A tyrosine stood out in the binding site of this MarR family transcriptional regulator from Treponema: in the starting model, separate helices of an 82-residue minibinder converged on its ring. All structures and binding effects described here were predicted by computation, not measured in a laboratory.

Target sequence: MEHMDSSSLVSLISNIHTAASDFLEEKLKEYGLPDMVSSHGFILYRLSLAERLTMGELAQLVNRNKSTVTVLIRKLEAAGFVEREVSEKDSRVVYIKLTPQGREYNDKTKDISRQLIERCYQGFSPEERQTTFALLKRIFNNFKN

Starting binder: GAEEIRAELIAGASSLLSVLPPEEQRELVARFEARLRASGGTTLIDFDSAMFDVLEGVDPEELVWLPLRTHLFHRDFRRRHR

Predicted starting complex, target first:
């Protein structure tokens, strides 16, 4: 560390970002979540708040048209995260619900995020953590318009 | 164009903020949109700046999900907008 010149800051930040990104992608693989996209997470989270939802209800909650949600649901179903359930009252109504694997998704993503934060601040005091974040945010703010 | 990109960023913010109670989510998304439009923003720098601003004061315990979800959004956004 004493050998790194402060003018090398941008290179250091770039390497930190790459290392953190690689860590997150490795954890996604370990937890059985490769190739998940952000919109899958949103659908899975909304389903965790309810027992079951129709395609129309999901479309409204995620502010997407029904055809887009249908494509996303098919991918989640193929991955084993959701399943369909036909309504007992009306066989034309189909509900979407989480499988046990889909229900675990939210816990897994929380755990991955916690592990990243723990790795970043390993050996830091609370004061060092607060100061580091504040100084990095100050550098970030120097580049925003 | 730029308006289409801003709509995508606003939808992403709504998705990330969905871990909060619906009323709070709506309020923060409205503030996010206002800040993004004021900057004329269409980049992830603009997205992150607006997110930092609207998340100030939110309980850190409610934000434990944010690092991974933000990573996925950034990755997907970069893939779509080279």
């Amino acid at each position: 560390m004493e050998h790194m010149d402060s003018s090398s800051l941008v290179s250091l930040i770039s390497n930190i970002h790459t290392a953190a990104s690689d860590f997150l992608e490795e954890k996604l693989k370990e937890y059985g979540l490769p190739d998940m996209v952000s919109s899958h997470g949103f659908i899975l989270y909304r389903l965790s708040l309810a027992e079951r939802l129709t395609m129309g209800e999901l479309a409204q909650l995620v502010n997407r048209n029904k055809s887009t949600v249908t494509v996303l649901i098919r991918k989640l179903e193929a991955a084993g995260f959701v399943e369909r359930e036909v309504s007992e009252k009306d066989s034309r109504v189909v509900y979407i619900k989480l499988t046990p694997q889909g229900r675990e998704y939210n816990d897994k993503t929380k755990d991955i995020s916690r592990q990243l934060i723990e790795r970043c601040y390993q050996g830091f005091s609370p004061e060092e953590r607060q100061t580091t974040f504040a100084l990095l945010k100050r550098i970030f703010n120097n580049f925003k318009n | 164009g730029a308006e289409e990109i801003r709509a995508e960023l606003i939808a992403g913010a709504s998705s990330l903020l969905s871990v909060l109670p619906p009323e709070e989510q709506r309020e923060l998304v409205a503030r996010f949109e206002a800040r993004l439009r004021a900057s004329g923003g269409t980049t992830l720098i603009d997205f992150d700046s607006a997110m930092f601003d609207v998340l100030e004061g939110v309980d850190p315990e409610e934000l434990v999900w944010l690092p991974l979800r933000t990573h996925l959004f950034h990755r997907d956004f970069r893939r779509r907008h080279r």

That tyrosine, Y45, met the binder's V19 from helix 1 and W65 from helix 4. Helix 4 ran on across a mixed surface of the target, with nonpolar L24, L28 and I112 near polar E25, S38 and S113. Helix 3 lay against the target's F140 and K144. Each mutant was built from the running best and compared with it.

The L68->R mutant was predicted to lose a great deal of affinity. In helix 4, the binder's L68 had nestled among the target's L24, L28, T109 and I112, with a backbone hydrogen bond to S113. With arginine there, no reliable binding geometry emerged. The likely cause was the cost of stripping water from a charged group to put it in a greasy pocket.

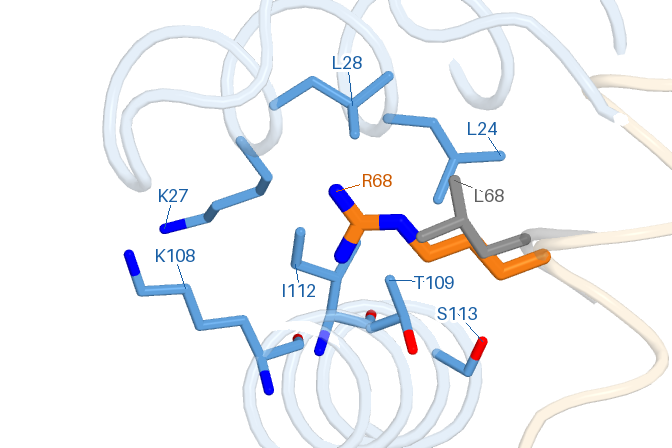
L68->R laid onto the earlier design's pose near the target's L24, L28, T109 and I112, with the old side chain gray, the new one orange and target residues blue. Here and below, any dashes link polar atoms that lie close in one sampled model; the discussion ignores those that don't recur across predictions.

S49->E left predicted binding essentially unchanged. The serine, in helix 3, had touched the target's F140 and K144 and hydrogen-bonded to the lysine. Glutamate formed a salt bridge with K144 but gave up F140, apparently an even trade. The mutation was not kept.

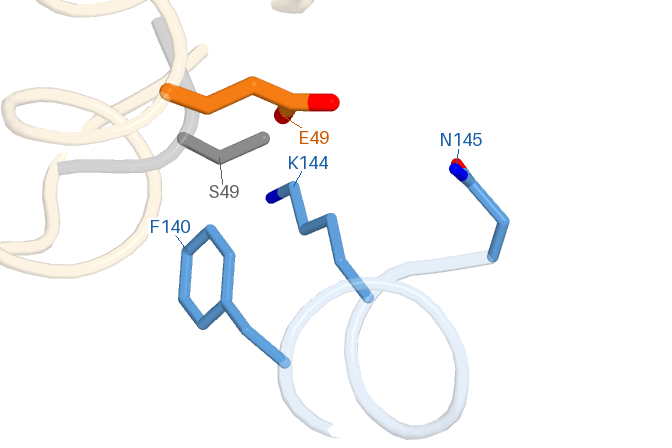
S49->E beside the target's F140, K144 and N145.

The computed verdict on S49->Q + H71->K was severely detrimental. The binder's S49 had engaged the target's F140 and K144, while H71, in helix 4, had rested on S21 and L24 and hydrogen-bonded to E25. The double mutant could not be placed on the target with confidence. Since position 49 had accepted glutamate, which resembles glutamine in shape, suspicion fell on the loss of the histidine ring, but neither mutation was tested alone.

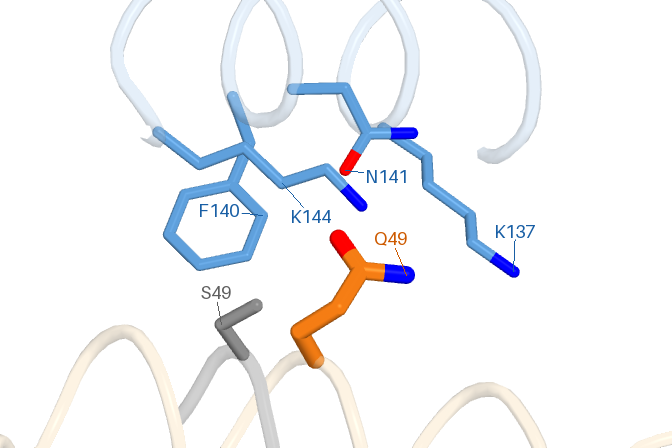
S49->Q, from the double mutant, near the target's K137, F140, N141 and K144.

The V64->A mutant kept about the same predicted affinity. Valine and alanine both lay against the target's K110 from helix 4, so the extra methyl groups seemed to contribute little. Valine stayed.

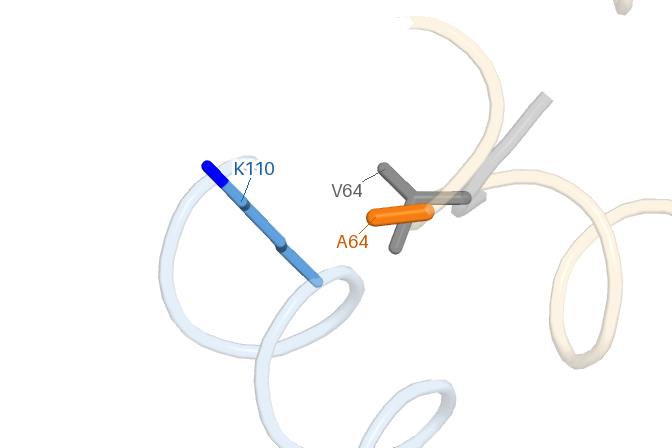
V64->A next to the target's K110.

S18->D strengthened predicted binding. The serine, in helix 1, had only grazed the target's F42 and Y45, whereas aspartate settled against Y45. It also brought a negative charge near the target's R46, a plausible benefit, though no new salt bridge appeared at this stage. The gain came despite the loss of the binder's V19 backbone hydrogen bond to Y45, and despite its R35 and R80 approaching the like-charged K144 and R64 of the target. This mutant became the running best.

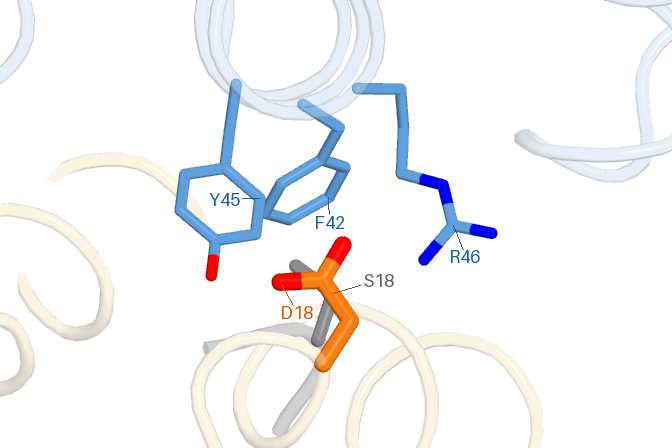
S18->D with the target's F42, Y45 and R46.

L16->F was judged detrimental in the calculations. Leucine had packed against the target's F42 from helix 1, but the larger phenylalanine hardly reached it. In helix 4, the binder's V64 gained a backbone hydrogen bond to S113, while W65 lost its packing on Y45, N106 and K110. The rigid ring may have shifted the way the helices sat on the target, and it was discarded.

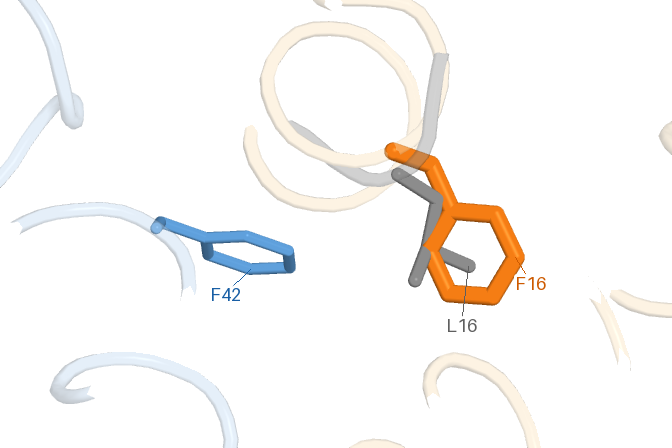
L16->F near the target's F42.

The R69->Q + H71->Y mutant gained predicted affinity. In the running best, the binder's R69 had leaned on the target's F42; glutamine merely brushed S38, G41, F42 and Y105. Tyrosine preserved the histidine's contacts with S21 and L24 and its hydrogen bond to E25, and also packed against that glutamate. Elsewhere, the binder's D48 met F140, F52 met K137, and V64 made a backbone hydrogen bond to S113. This comparison could not divide the credit between the mutations, and both passed into the running best.

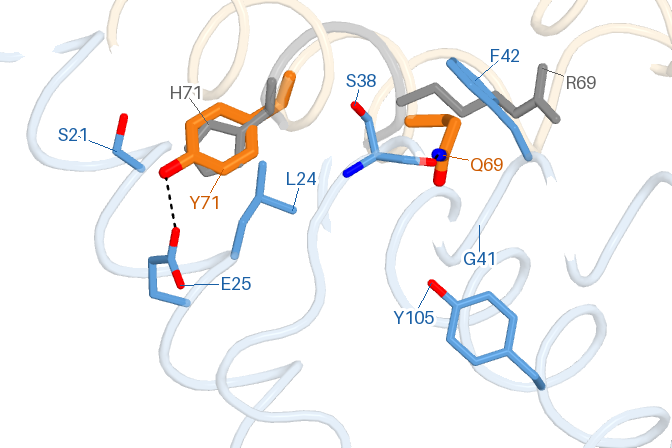
R69->Q + H71->Y among the target's S21, L24, E25, S38, G41, F42 and Y105.

A11->T made no real difference to modelled binding. Alanine, in helix 1, had scarcely touched the target's N63, while threonine packed against it and added a hydrogen bond. Such a bond may do little more than replace one with water. The mutation was set aside.

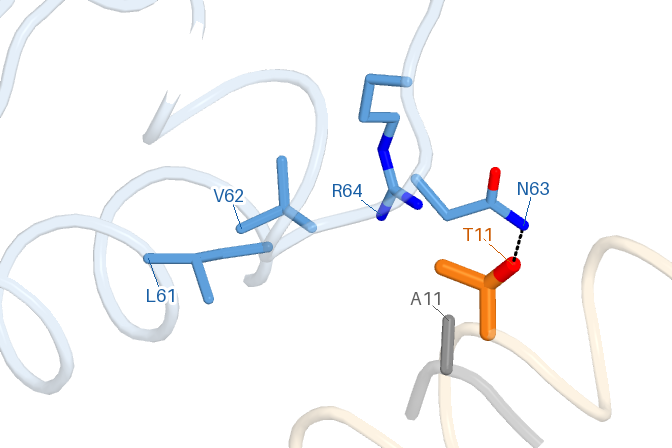
A11->T beside the target's L61, V62, N63 and R64.

For L68->Y, the prediction was strongly unfavorable. Tyrosine retained the leucine's contacts with the target's L28, T109 and S113, including the backbone hydrogen bond, but lost I112. The binder's Q69 now reached G41, while Y71 lost both its packing and its hydrogen bond to E25. Taken with the arginine result, this suggested a pocket suited to a compact nonpolar group, with little tolerance for longer, polar-tipped side chains.

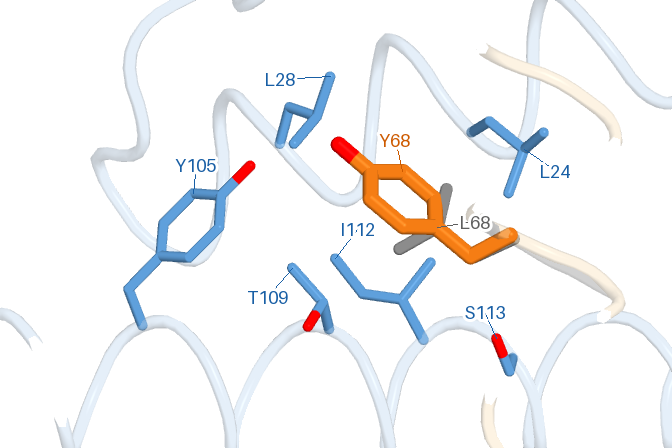
L68->Y among the target's L24, L28, Y105, T109, I112 and S113.

The D76->W mutant lost affinity in the model. The aspartate, in helix 4, had rested on the target's V37 and hydrogen-bonded to both the backbone and the side chain of S38. Tryptophan kept only the V37 contact, and the binder's V64 lost its backbone bond to S113. Nonpolar bulk seemed a poor substitute for a well-placed carboxylate.

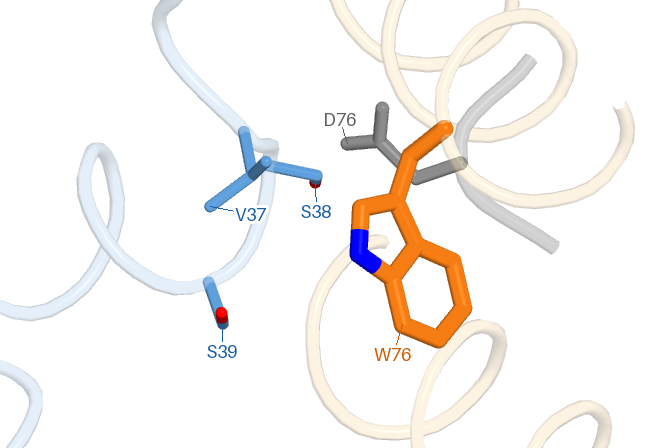
D76->W against the target's V37, S38 and S39.

D76->A weakened predicted binding sharply. Alanine made no lasting contact with the target, giving up V37 as well as the hydrogen bonds to S38, and the binder's V64 again lost its bond to S113. A new salt bridge between the binder's R79 and the target's D35 did not compensate. Both replacements pointed to the S38 bonds as important, with tryptophan perhaps softening the loss by holding on to V37. Aspartate remained.

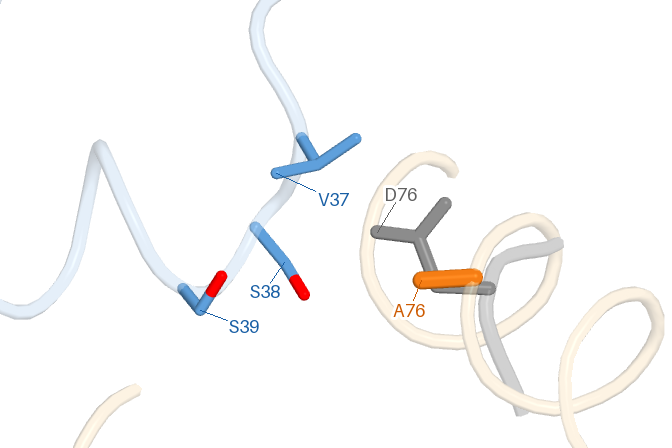
D76->A facing the target's V37, S38 and S39.

The calculations found A7->Q inconsequential. Both side chains only skimmed the target's N63 from helix 1, so the added amide apparently found no useful partner. The running best was unchanged.

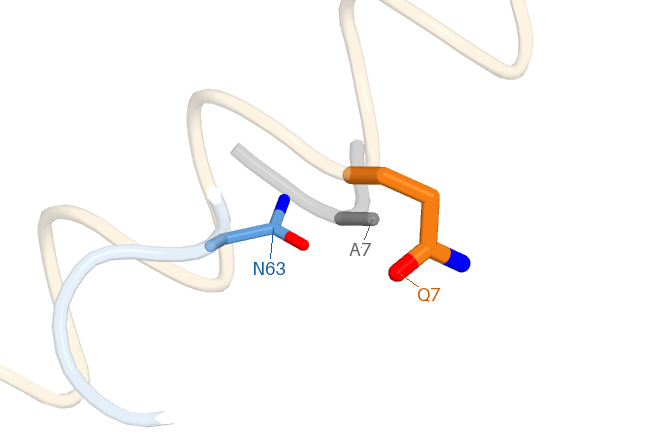
A7->Q near the target's N63.

The E8->R mutant was expected to lose affinity. Glutamate, in helix 1, had been in slight contact with the target's N63 and R64. Arginine put a positive charge close to R64, and the binder's V64 lost its backbone bond to S113. Repulsion was the probable cause, a reminder that charge can act even where side chains hardly meet.

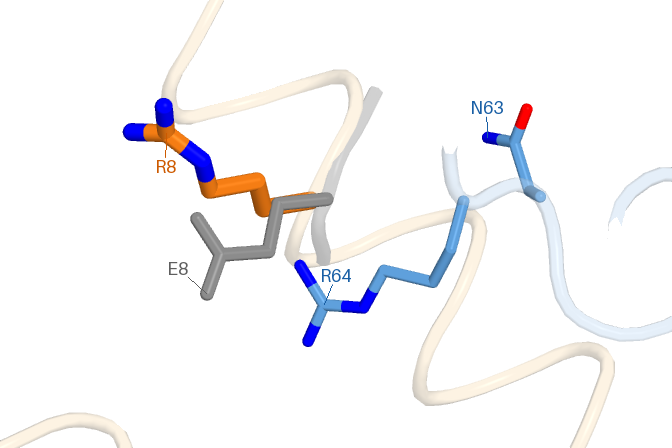
E8->R beside the target's N63 and R64.

V19->Y left computed binding about where it was. Valine had touched the target's Y45, and tyrosine extended this helix 1 contact to G41 and F42. The binder's S15 gained a hydrogen bond to R64, but L16 lost F42. Its D18 picked up F42 and exchanged a salt bridge with R46, present by then in the running best, for a backbone hydrogen bond. Gains and losses appeared to cancel, and valine was retained.

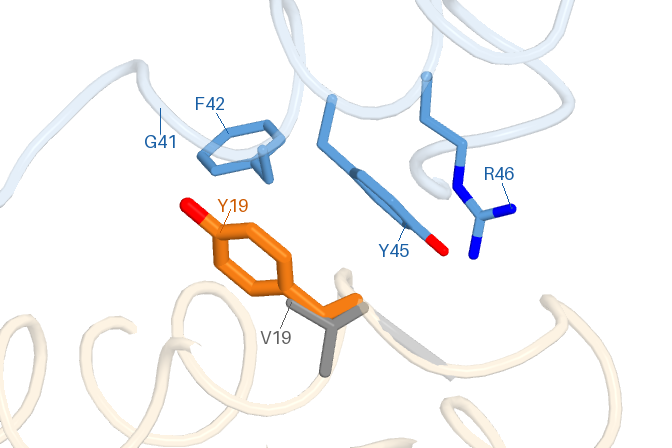
V19->Y, with the old binder laid onto the new pose, near the target's G41, F42, Y45 and R46.

The modelled effect of Q69->D was detrimental. The binder's glutamine had lightly touched the target's S38, G41, F42 and Y105, and aspartate grazed only S38. Such faint contacts did not explain the decline well. Aspartate's poor helix propensity, or a charge left without a partner, may have contributed.

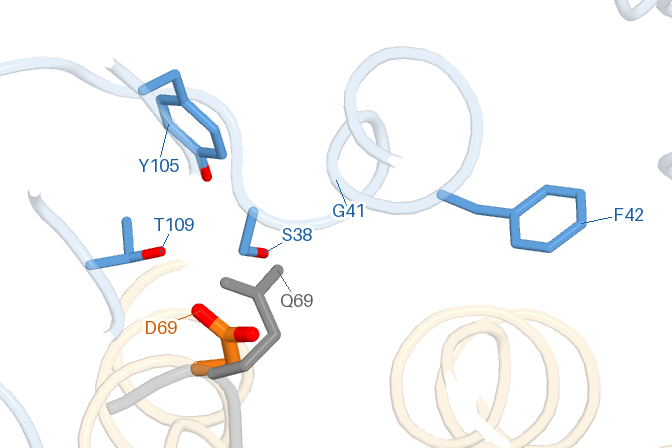
Q69->D near the target's S38, G41, F42, Y105 and T109.

The Y71->H mutant, a reversion, lost predicted affinity. Histidine still met the target's S21 and L24 and hydrogen-bonded to E25, but it no longer packed on that glutamate, and the binder's D48 lost F140. With Q69 held constant, this showed that tyrosine contributed in its own right, probably because its larger ring covered more surface while still supplying the hydrogen bond. Tyrosine stayed.

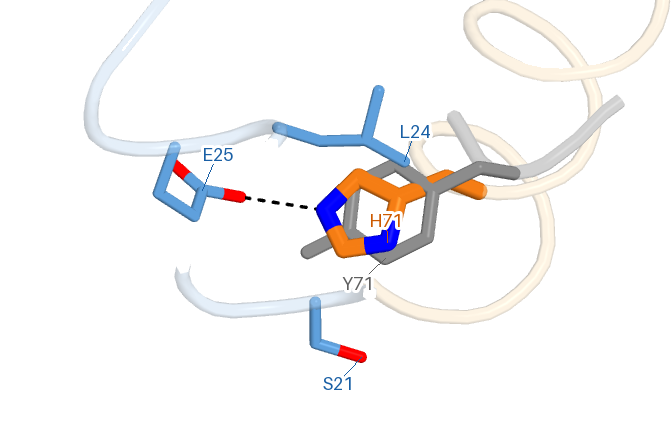
Y71->H against the target's S21, L24 and E25.

W65->F had little effect on predicted binding. In the running best, this helix 4 tryptophan lay against the target's Y45 and K110 and hydrogen-bonded to T109. Phenylalanine packed instead on Y105 and T109. The indole thus seemed dispensable, but the smaller ring offered no advantage and was not adopted.

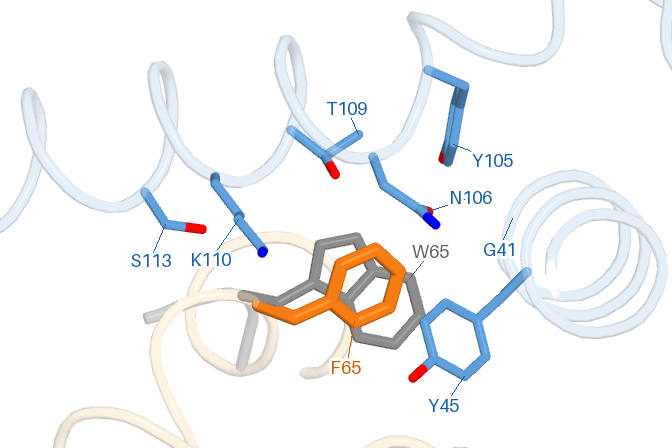
W65->F among the target's Y45, Y105, T109 and K110.

P67->D was computed to be detrimental. The binder's proline had packed on the target's S113 and I117, whereas aspartate made only glancing contact with S113, L116 and I117. A carboxylate probably suited this largely nonpolar patch poorly, and proline's rigidity may also have helped to shape this part of helix 4. Proline was kept.

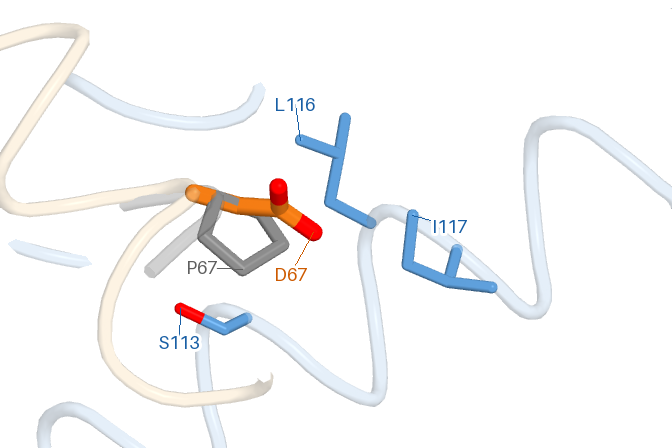
P67->D beside the target's S113, L116 and I117.

The W65->R mutant gained affinity in the prediction. Arginine preserved the tryptophan's packing on the target's Y45 and K110. In place of the hydrogen bond to T109, it bonded to the backbone of N106, and a backbone hydrogen bond linked it to S113. Its long stem presumably supplied the packing while its tip reached a polar partner that neither ring had bonded to in this background, which seemed to outweigh the nearby positive charge of K110. The mutant became the running best.

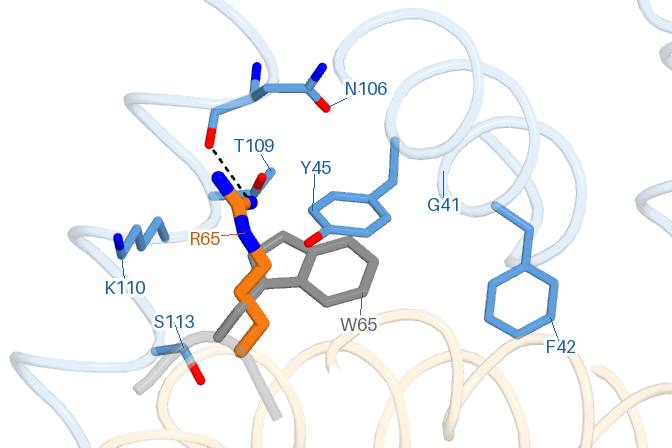
W65->R among the target's Y45, N106, T109, K110 and S113.

That mutant was also the best design overall. It carried S18->D + W65->R + R69->Q + H71->Y, had a confidently modelled interface, and was predicted to bind far better than the starting design.

Final binder: GAEEIRAELIAGASSLLDVLPPEEQRELVARFEARLRASGGTTLIDFDSAMFDVLEGVDPEELVRLPLQTYLFHRDFRRRHR

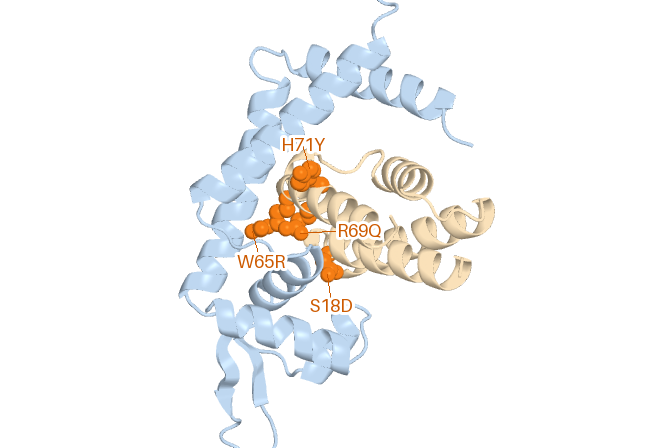
The whole final complex, with the target pale blue, the binder pale orange and side chains that differ from the start as orange spheres.

The predictions favored a binder anchored through helix 4. They called for a compact nonpolar leucine at 68, against the target's L24, T109 and I112, and an aspartate at 76 to hydrogen-bond with S38. Position 71 did best with tyrosine, which both covered and bonded to E25, a residue that also formed a salt bridge with the binder's untested R75. Proline suited position 67 beside I117, and arginine suited 65, spanning Y45 and K110 to reach the backbone of N106. In helix 1, the models preferred leucine at 16 against F42 and aspartate at 18, which ended up paired with R46. Helix 3 covered the target's F140 through I45, S49 and F52, though only position 49 was varied.

The changes to avoid, by the same predictions, were arginine or tyrosine at 68, loss of the carboxylate at 76, aspartate at 67 or 69, phenylalanine at 16, and a positive charge at 8 near the target's R64. The combination of glutamine at 49 and lysine at 71 was also strongly disfavored. The single substitutions tried at binder positions 7, 11, 19, 49 and 64 changed little, even where they added a hydrogen bond or a salt bridge.